Student: The target is a resuscitation-promoting factor core lysozyme-like domain-containing protein from Actinomycetota: MPPGWQPLGGTFACIRQMESSDNYSEPGGGAYQFLDSTWHSLGQPGTASDAPPWVQDAMAVELQQRSGWSQWTTAPLCGR

The starting antibody Fv, numbered sequentially along each chain, is: VH: QVQLQQSGDDLVKPGASVKLSCKASGYTFTEYSIDWIKQRPGQGLEWIGRIYLYFGLVYYNEIFKGKATLTVDISSSTAYIQLSSLSSEDSAVYFCARMATGSNALAYWGQGTSVTVSS VL: DIQMTQSPASLSASVGETVTITCRTSGDDGNGLAWYQQKQGKSPQLLVYNANKLADGVPSRFSGSGSVTQYTLKISSLQPEDFGNYYCQHDYKAITTFGGGTKVEIK

Folding the sequences together gives this model.
């Protein structure tokens, strides 16, 4: 675990809650419910639920900046 | 307004190290990564790497592995690049940049920091 | 690794002319390509993203086109403020690559 890492707050925390009940080990895509194809397009191997929580957070940031909040149908429930 | 404010220019000796900063403002810092780009005098743009806010999750251009180390301090909304074992080839302007929302394009650039390695 | 070939490396043109800059990539990942303008001593400025979309505030005399492995930036009716350097940029699996650049000079 990186020193000083804490789960992302704000919109990302809300998305984790809506997608997986804030569970980084949630089957079918981890905390953010990444599709395997999306996960691989971000340069990551395997499936998201097998990655450390801080990797899942970073990939959520990359996905949001590359493709926008529409990548999560739950984002409107989080003010996006 | 999104702003990336970079640290002042440096004159450094060969073999030394330098750490440059990029302070972000005008957006939620934790929602975006930061890219670093090198430009030697009279040369083109060369991508160094991208950091996703957490130490240890950095994508590097292979030629900069072992030369550049990217870090962030979330509490100060500041990204850093450390350059080690400096030589004349490291004399350049270094930019930080942030992507536009919804694309891979770098919409926001810092003003650049000039590093001069002198004998 | 994705290679980027940008051409020409330099060109000279008069005010009012139309110029074209080309960028070729060695592979396609379905992502669009970006174009930047850089004036001497300044930071690059985004002109075009996703191959053909103008960034905010960019004059309509700039246009981008192309797909797959060949992309073009066109500057219609060149203005004095358009002289400078131009770069293309591609991102493939989170690795960004810039073209070698095109210097546009006044004839």
């Amino acid at each position: 675990m990186p020193p000083g890492w804490q789960p992302l707050g704000g919109t990302f925390a809300c998305i984790r809650q809506m997608e997986s009940s804030d569970n980084y080990s949630e089957p079918g895509g981890g905390a953010y419910q990444f599709l395997d194809s999306t996960w691989h397009s971000l340069g990551q191997p395997g499936t998201a639920s097998d990655a450390p929580p801080w990797v899942q957070d970073a990939m959520a940031v990359e996905l949001q900046q590359r493709s926008g909040w529409s990548q999560w149908t739950t984002a409107p429930l989080c003010g996006r | 307004q999104v702003q990336l404010q970079q640290s002042g220019d440096d004159l450094v000796k060969p073999g030394a190290s330098v750490k440059l900063s990029c302070k972000a403002s005008g957006y939620t810092f934790t929602e975006y990564s930061i890219d670093w780009i090198k430009q030697r005098p009279g040369q083109g743009l060369e991508w160094i790497g991208r950091i996703y806010l957490y130490f240890g999750l950095v994508y590097y251009n292979e030629i900069f592995k072992g030369k550049a180390t990217l870090t962030v301090d979330i509490s100060s909304s500041t990204a850093y690049i450390q350059l080690s074992s400096l030589s004349s080839e490291d004399s350049a302007v270094y930019f930080c940049a942030r992507m536009a929302t919804g694309s891979n394009a770098l919409a926001y650039w810092g003003q650049g920091t000039s590093v001069t390695v002198s004998s | 690794d994705i290679q980027m070939t940008q051409s020409p490396a330099s060109l000279s043109a008069s005010v009012g002319e139309t110029v074209t800059i080309t960028c070729r990539t060695s592979g396609d990942d379905g992502n669009g390509l970006a174009w930047y303008q850089q004036k001497q001593g300044k930071s690059p400025q985004l002109l075009v993203y996703n191959a053909n979309k103008l960034a905010d505030g960019v004059p309509s005399r700039f246009s981008g086109s192309g797909s797959v492995t060949q992309y073009t930036l066109k500057i219609s009716s060149l203005q004095p403020e358009d002289f400078g350097n131009y770069y293309c940029q591609h991102d493939y699996k989170a690795i960004t690559t810039f073209g070698g650049g095109t210097k546009v000079e006044i004839k």

Tutor: All structures and outcomes here are computed predictions, not laboratory measurements.

Student: The first trial is heavy F to L at position 55, in CDR-H2. Should I prioritize it when choosing which binders to make?

Tutor: The starting design, our reference until something beats it, has no reliable pose, so F55's contacts are unknown. Deprioritize the edit; predicted binding falls. The leucine variant cannot be placed reliably either, so contacts offer no explanation.

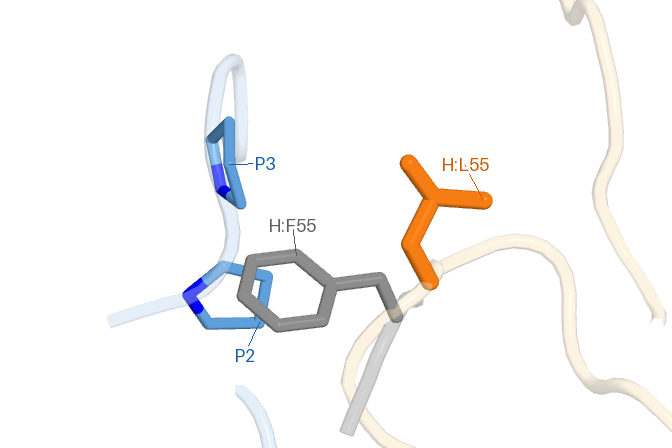
Heavy F to L at position 55, with the old side chain gray, the new one orange and target P2 and P3 blue. In every panel, a dashed line is a polar contact in that particular model; a bond that most other predictions lack is treated as absent in the text.

Student: Would light A to Y at position 94, in CDR-L3, be preferred over the reference?

Tutor: The alanine's contacts are likewise unknown. No, the reference is predicted to bind better. Tyrosine is much bulkier, but the pose remains too uncertain to blame a clash.

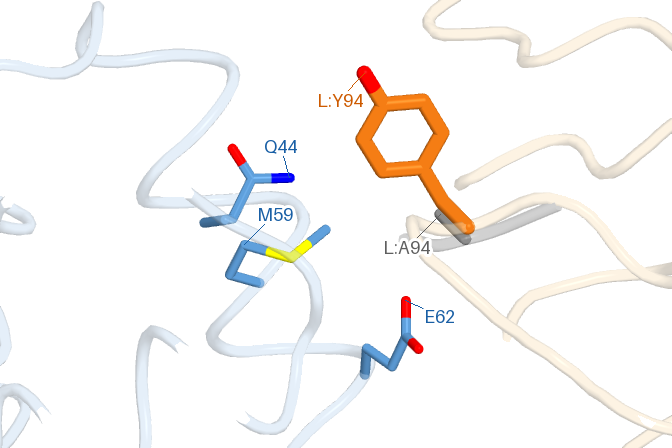
Light A to Y at position 94, with target Q44, M59 and E62, the old binder overlaid on the new pose.

Student: Which direction does affinity move with light D to E at position 91, in CDR-L3?

Tutor: The aspartate has no assignable partner. Predicted affinity moves sharply upward, and this becomes the reference. A credible pose emerges, with light E91 forming a salt bridge to target R66. The extra methylene probably lets the negative charge reach the arginine.

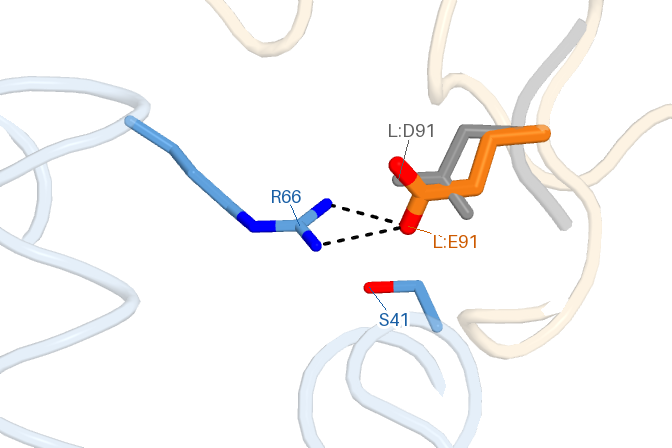
Light D to E at position 91, with target S41 and R66, the old binder overlaid on the new pose.

Student: Tell me plainly whether light A to M at position 94 helps or harms.

Tutor: Light A94 now shares a backbone-to-backbone hydrogen bond with target S41. The edit greatly harms predicted binding, and the pose becomes uncertain. Since tyrosine also lost, a small side chain may be what lets this loop approach the target.

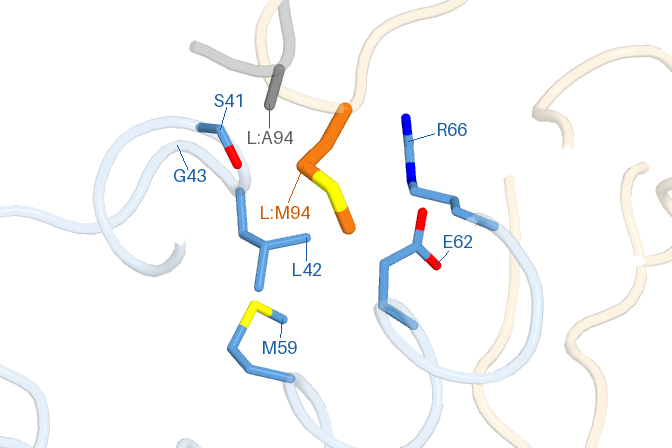
Light A to M at position 94, with target residues including S41, L42 and G43.

Student: Should I prioritize heavy R to Y at position 50, in CDR-H2?

Tutor: Heavy R50 sits near target R66, positive beside positive. No, deprioritize it; predicted binding falls steeply. Removing a repulsion sounds attractive, yet no dependable pose remains. The arginine's modelled contact doesn't explain its value.

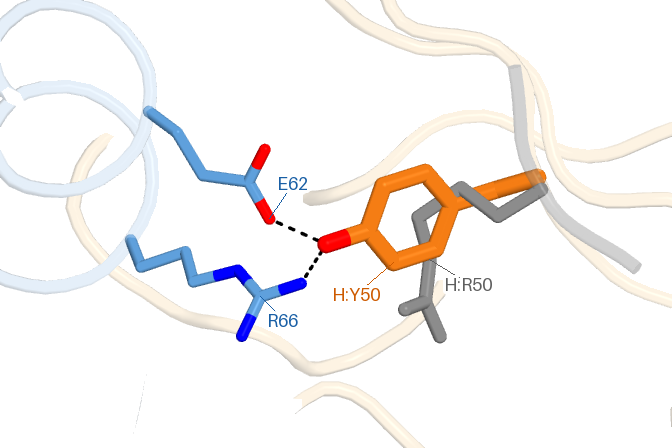
Heavy R to Y at position 50, with target E62 and R66.

Student: Would heavy S to L at position 33, in CDR-H1, be preferred for engaging the target?

Tutor: The serine just grazes target E62. No, the reference is expected to bind far better. The variant has no trustworthy pose; perhaps a larger, nonpolar side chain fits poorly beside that acid.

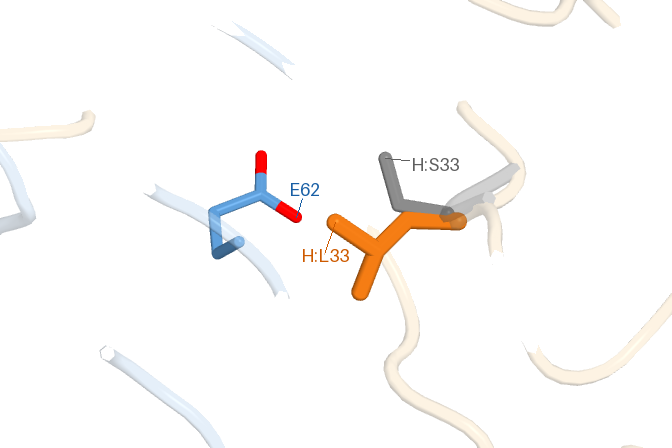
Heavy S to L at position 33, overlaid on the reference pose, with target E62.

Student: Which way does affinity go with light E to S at position 91?

Tutor: This glutamate makes the salt bridge to target R66. Predicted affinity goes sharply downward, and the pose is no longer reliable. Serine is short and neutral, aspartate short and charged, and both trail glutamate, suggesting that charge and reach are needed together.

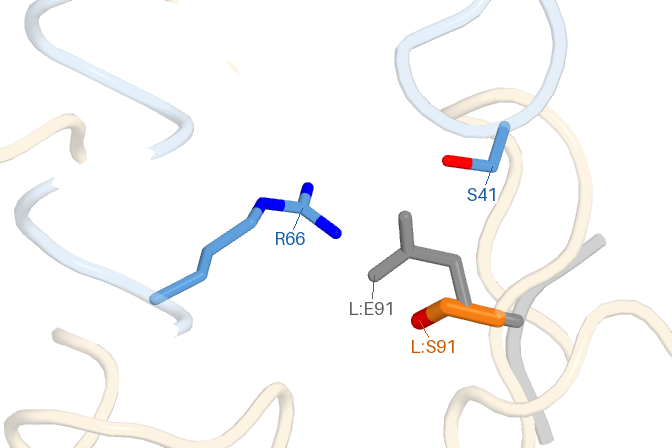
Light E to S at position 91, overlaid on the reference pose, with target S41 and R66.

Student: Does heavy M to I at position 99, in CDR-H3, help or harm?

Tutor: The methionine rests against target Q65 and R66. The edit harms predicted binding severely, leaving no convincing pose. Isoleucine is also hydrophobic, but its shorter, branched shape may be unable to lie along those long side chains.

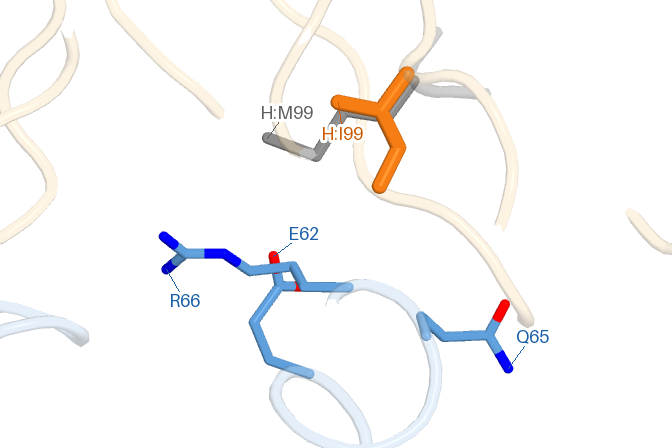
Heavy M to I at position 99, with target E62, Q65 and R66.

Student: Should heavy E to I at position 31, in CDR-H1, be a priority?

Tutor: The glutamate only brushes target Q65. There's no particular reason to choose it; predicted binding is about unchanged, so the reference stays. Heavy I31 meets target A58 and makes a backbone hydrogen bond to target Q44, but in a different pose, so these contacts aren't simply additions to the old interface.

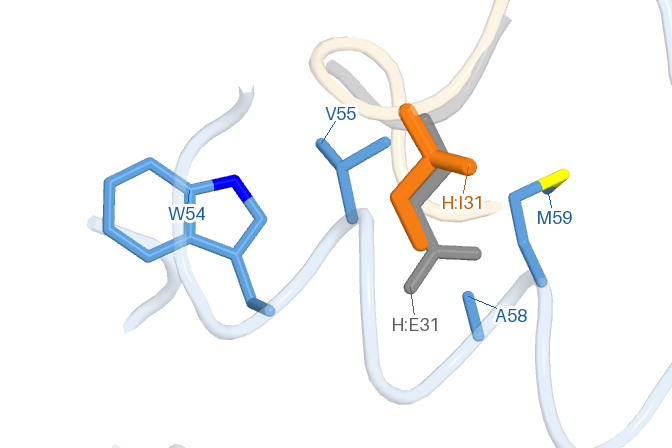
Heavy E to I at position 31, with target W54, V55, A58 and M59, the old binder overlaid on the new pose.

Student: Would heavy T to D at position 101, in CDR-H3, be preferred over the reference?

Tutor: The threonine has marginal contact with target Q65. No; neither is predicted to bind appreciably better, and we keep threonine. Aspartate makes the same faint contact, so its charge probably finds little to work with.

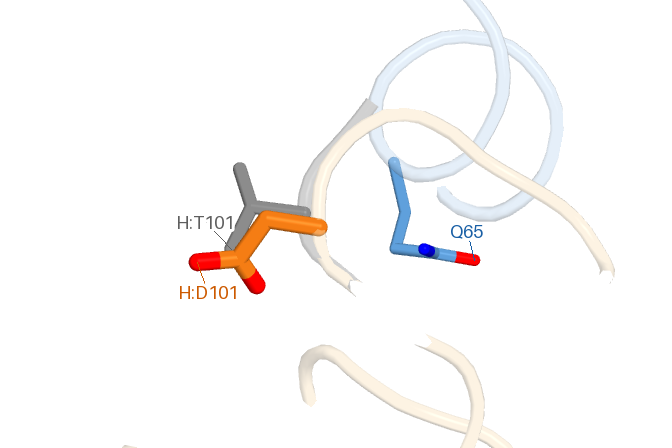
Heavy T to D at position 101, with target Q65.

Student: Where does affinity move with heavy Y to N at position 32, in CDR-H1?

Tutor: The tyrosine lies against target Q65. Computed affinity moves downward. Asparagine hardly reaches that glutamine, and light D29 also loses its packing against target S41. The broad ring likely offers a surface that a small amide cannot replace.

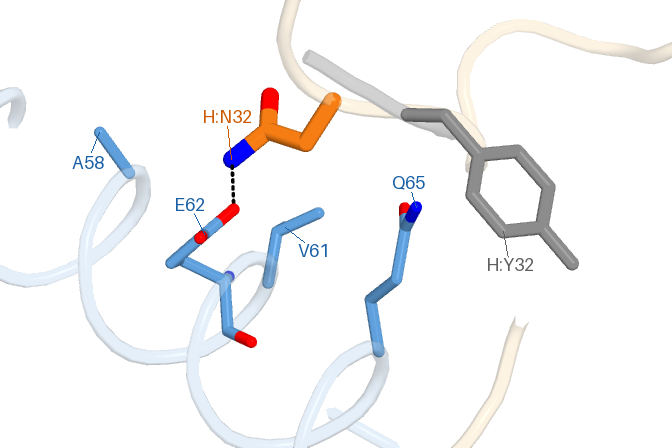
Heavy Y to N at position 32, with target A58, V61, E62 and Q65.

Student: Tell me plainly whether heavy M to L at position 99 helps or harms.

Tutor: This again replaces the methionine lying against target Q65 and R66. It harms predicted binding badly, and the binder can't be placed with confidence. With both branched replacements losing, methionine's slender, flexible chain seems to matter more than hydrophobicity alone.

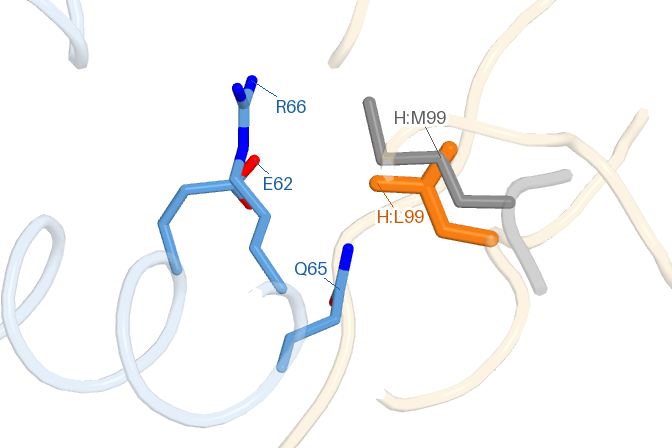
Heavy M to L at position 99, with target E62, Q65 and R66.

Student: Should I prioritize heavy Y to I at position 52, in CDR-H2?

Tutor: The tyrosine contacts target M59 and E62. Yes, prioritize it; predicted binding rises, and it joins light E91 in the new reference. Isoleucine sits against target A58 and E62, although heavy A100 loses its backbone hydrogen bond to target Q65. A compact hydrophobe may fit this helical surface more snugly.

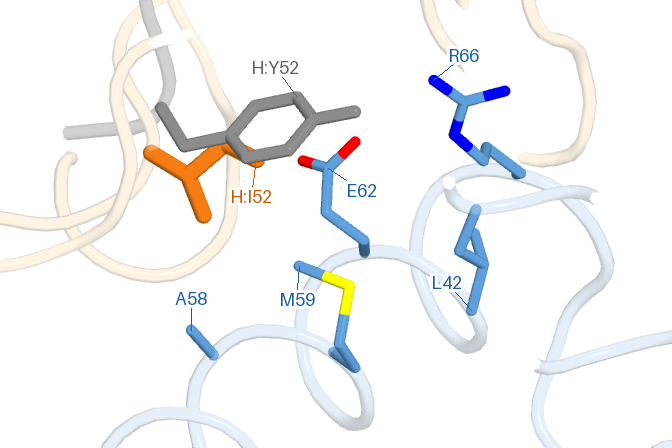
Heavy Y to I at position 52, with target residues including A58, M59 and E62.

Student: Would heavy L to F at position 57, also in CDR-H2, be preferred?

Tutor: The leucine skims target Q44 and M59. No, the reference is predicted to bind better. Phenylalanine spreads across target Q44, V55, A58 and M59. Heavy E31 gains a backbone hydrogen bond to target Q64 and a salt bridge to target R80, and heavy R50 gains a salt bridge to target E62. However, heavy Y59 loses its packing against target G43 and its hydrogen bond to target Q44. The ring may displace interactions worth more than those gained.

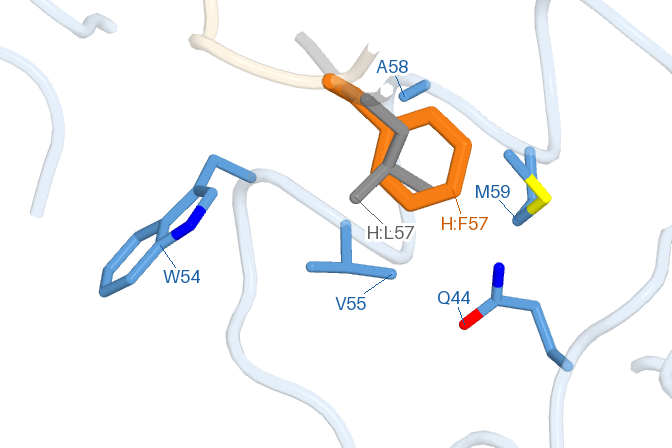
Heavy L to F at position 57, with target Q44, W54, V55, A58 and M59.

Student: Which direction does affinity take with heavy Y to L at position 59, in the same loop?

Tutor: The tyrosine hydrogen-bonds to target Q44 and the backbone of target L42, while covering target G43. Predicted affinity moves downward. Leucine only grazes target L42, and new packing between that residue and light A94 doesn't compensate. This target loop probably favors a flat ring with a hydroxyl.

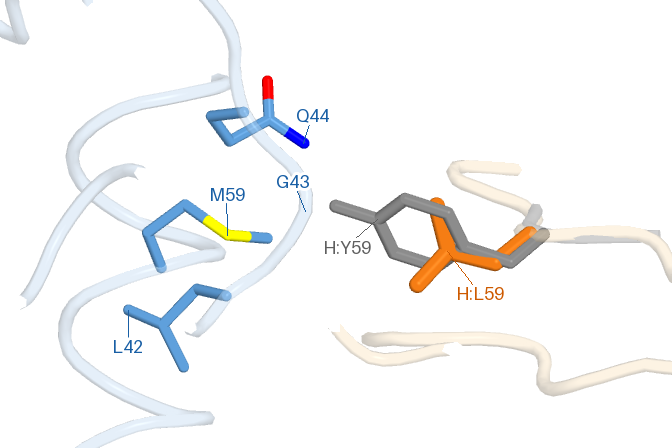
Heavy Y to L at position 59, with target L42, G43, Q44 and M59.

Student: On the current reference, does heavy S to L at position 33 help or harm?

Tutor: Here the serine lightly touches target E62 and Q65. The edit again greatly harms predicted binding. Leucine presses against both, and heavy Y59 gains a hydrogen bond to target E62. Covering polar groups with a side chain that cannot hydrogen-bond may cost more than the packing returns.

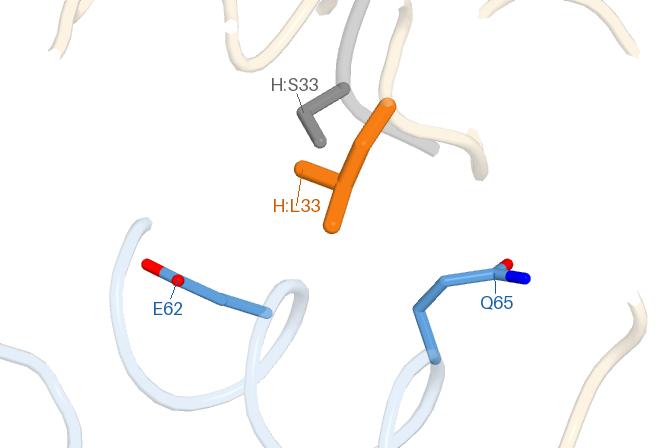
Heavy S to L at position 33, with target E62 and Q65.

Student: Should I prioritize heavy N to F at position 104, in CDR-H3?

Tutor: The asparagine nestles against target R66. No, deprioritize it; predicted binding falls. Despite its size, phenylalanine scarcely meets that arginine. Aromatic rings can stack with arginine, but the geometry here apparently doesn't allow it.

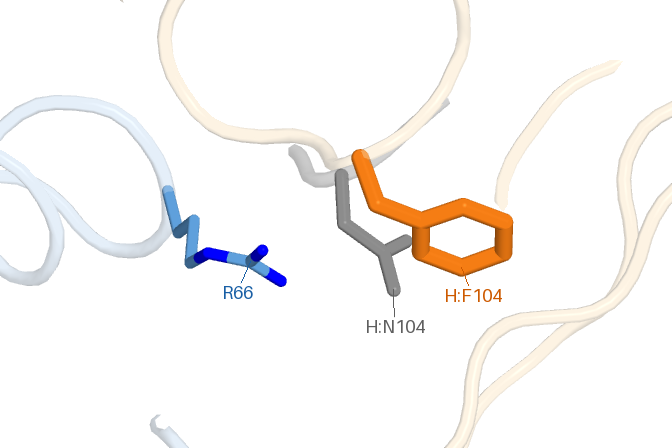
Heavy N to F at position 104, with target R66.

Student: Would heavy L to I at position 57 be preferred over the reference?

Tutor: The leucine makes only glancing contact with target Q44 and M59. Yes, the variant is predicted to bind better and becomes the reference. Isoleucine settles against target V55, and heavy A100 regains its backbone hydrogen bond to target Q65. Unlike phenylalanine, it seems to add nonpolar packing without disturbing heavy Y59.

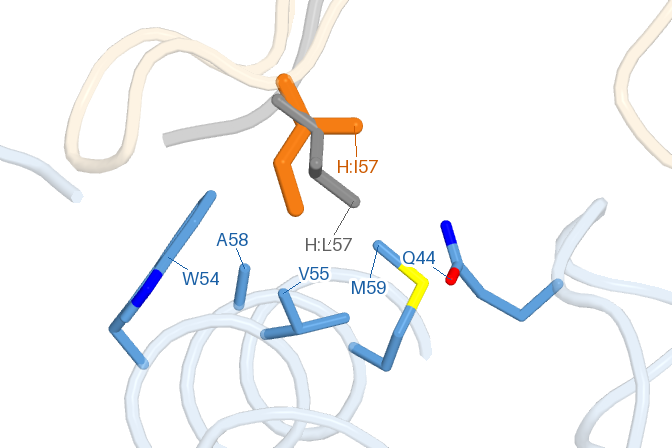
Heavy L to I at position 57, with target Q44, W54, V55, A58 and M59.

Student: Which design is best overall?

Tutor: The one carrying light D to E at position 91, heavy Y to I at position 52 and heavy L to I at position 57. It is predicted to bind far better than the start, with moderate confidence in its interface: VH: QVQLQQSGDDLVKPGASVKLSCKASGYTFTEYSIDWIKQRPGQGLEWIGRIILYFGIVYYNEIFKGKATLTVDISSSTAYIQLSSLSSEDSAVYFCARMATGSNALAYWGQGTSVTVSS VL: DIQMTQSPASLSASVGETVTITCRTSGDDGNGLAWYQQKQGKSPQLLVYNANKLADGVPSRFSGSGSVTQYTLKISSLQPEDFGNYYCQHEYKAITTFGGGTKVEIK

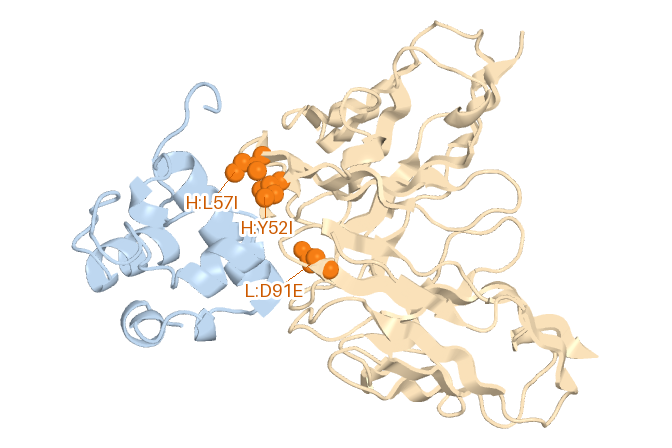
The final complex, with the target pale blue, the binder pale orange and side chains that differ from the start as orange spheres.

Student: What does this target want from a binder?

Tutor: The predictions favor a close fit around target Q65 and R66. That means a long acidic side chain at light 91 for the salt bridge, unbranched methionine at heavy 99 and tyrosine at heavy 32. Heavy A100, G102 and S103 add backbone hydrogen bonds there.

In CDR-H2, they favor isoleucine at heavy 52 and 57, against target E62 and V55 respectively. Heavy F55 supplies a ring against target P2, W5 and A58, while heavy Y59 packs and hydrogen-bonds along the target loop from L42 to Q44.

They also favor keeping heavy R50 and N104, and avoiding bulk at heavy 33 and light 94, branching at heavy 99 and phenylalanine at heavy 57. Extra contacts alone are a poor guide to better predicted binding.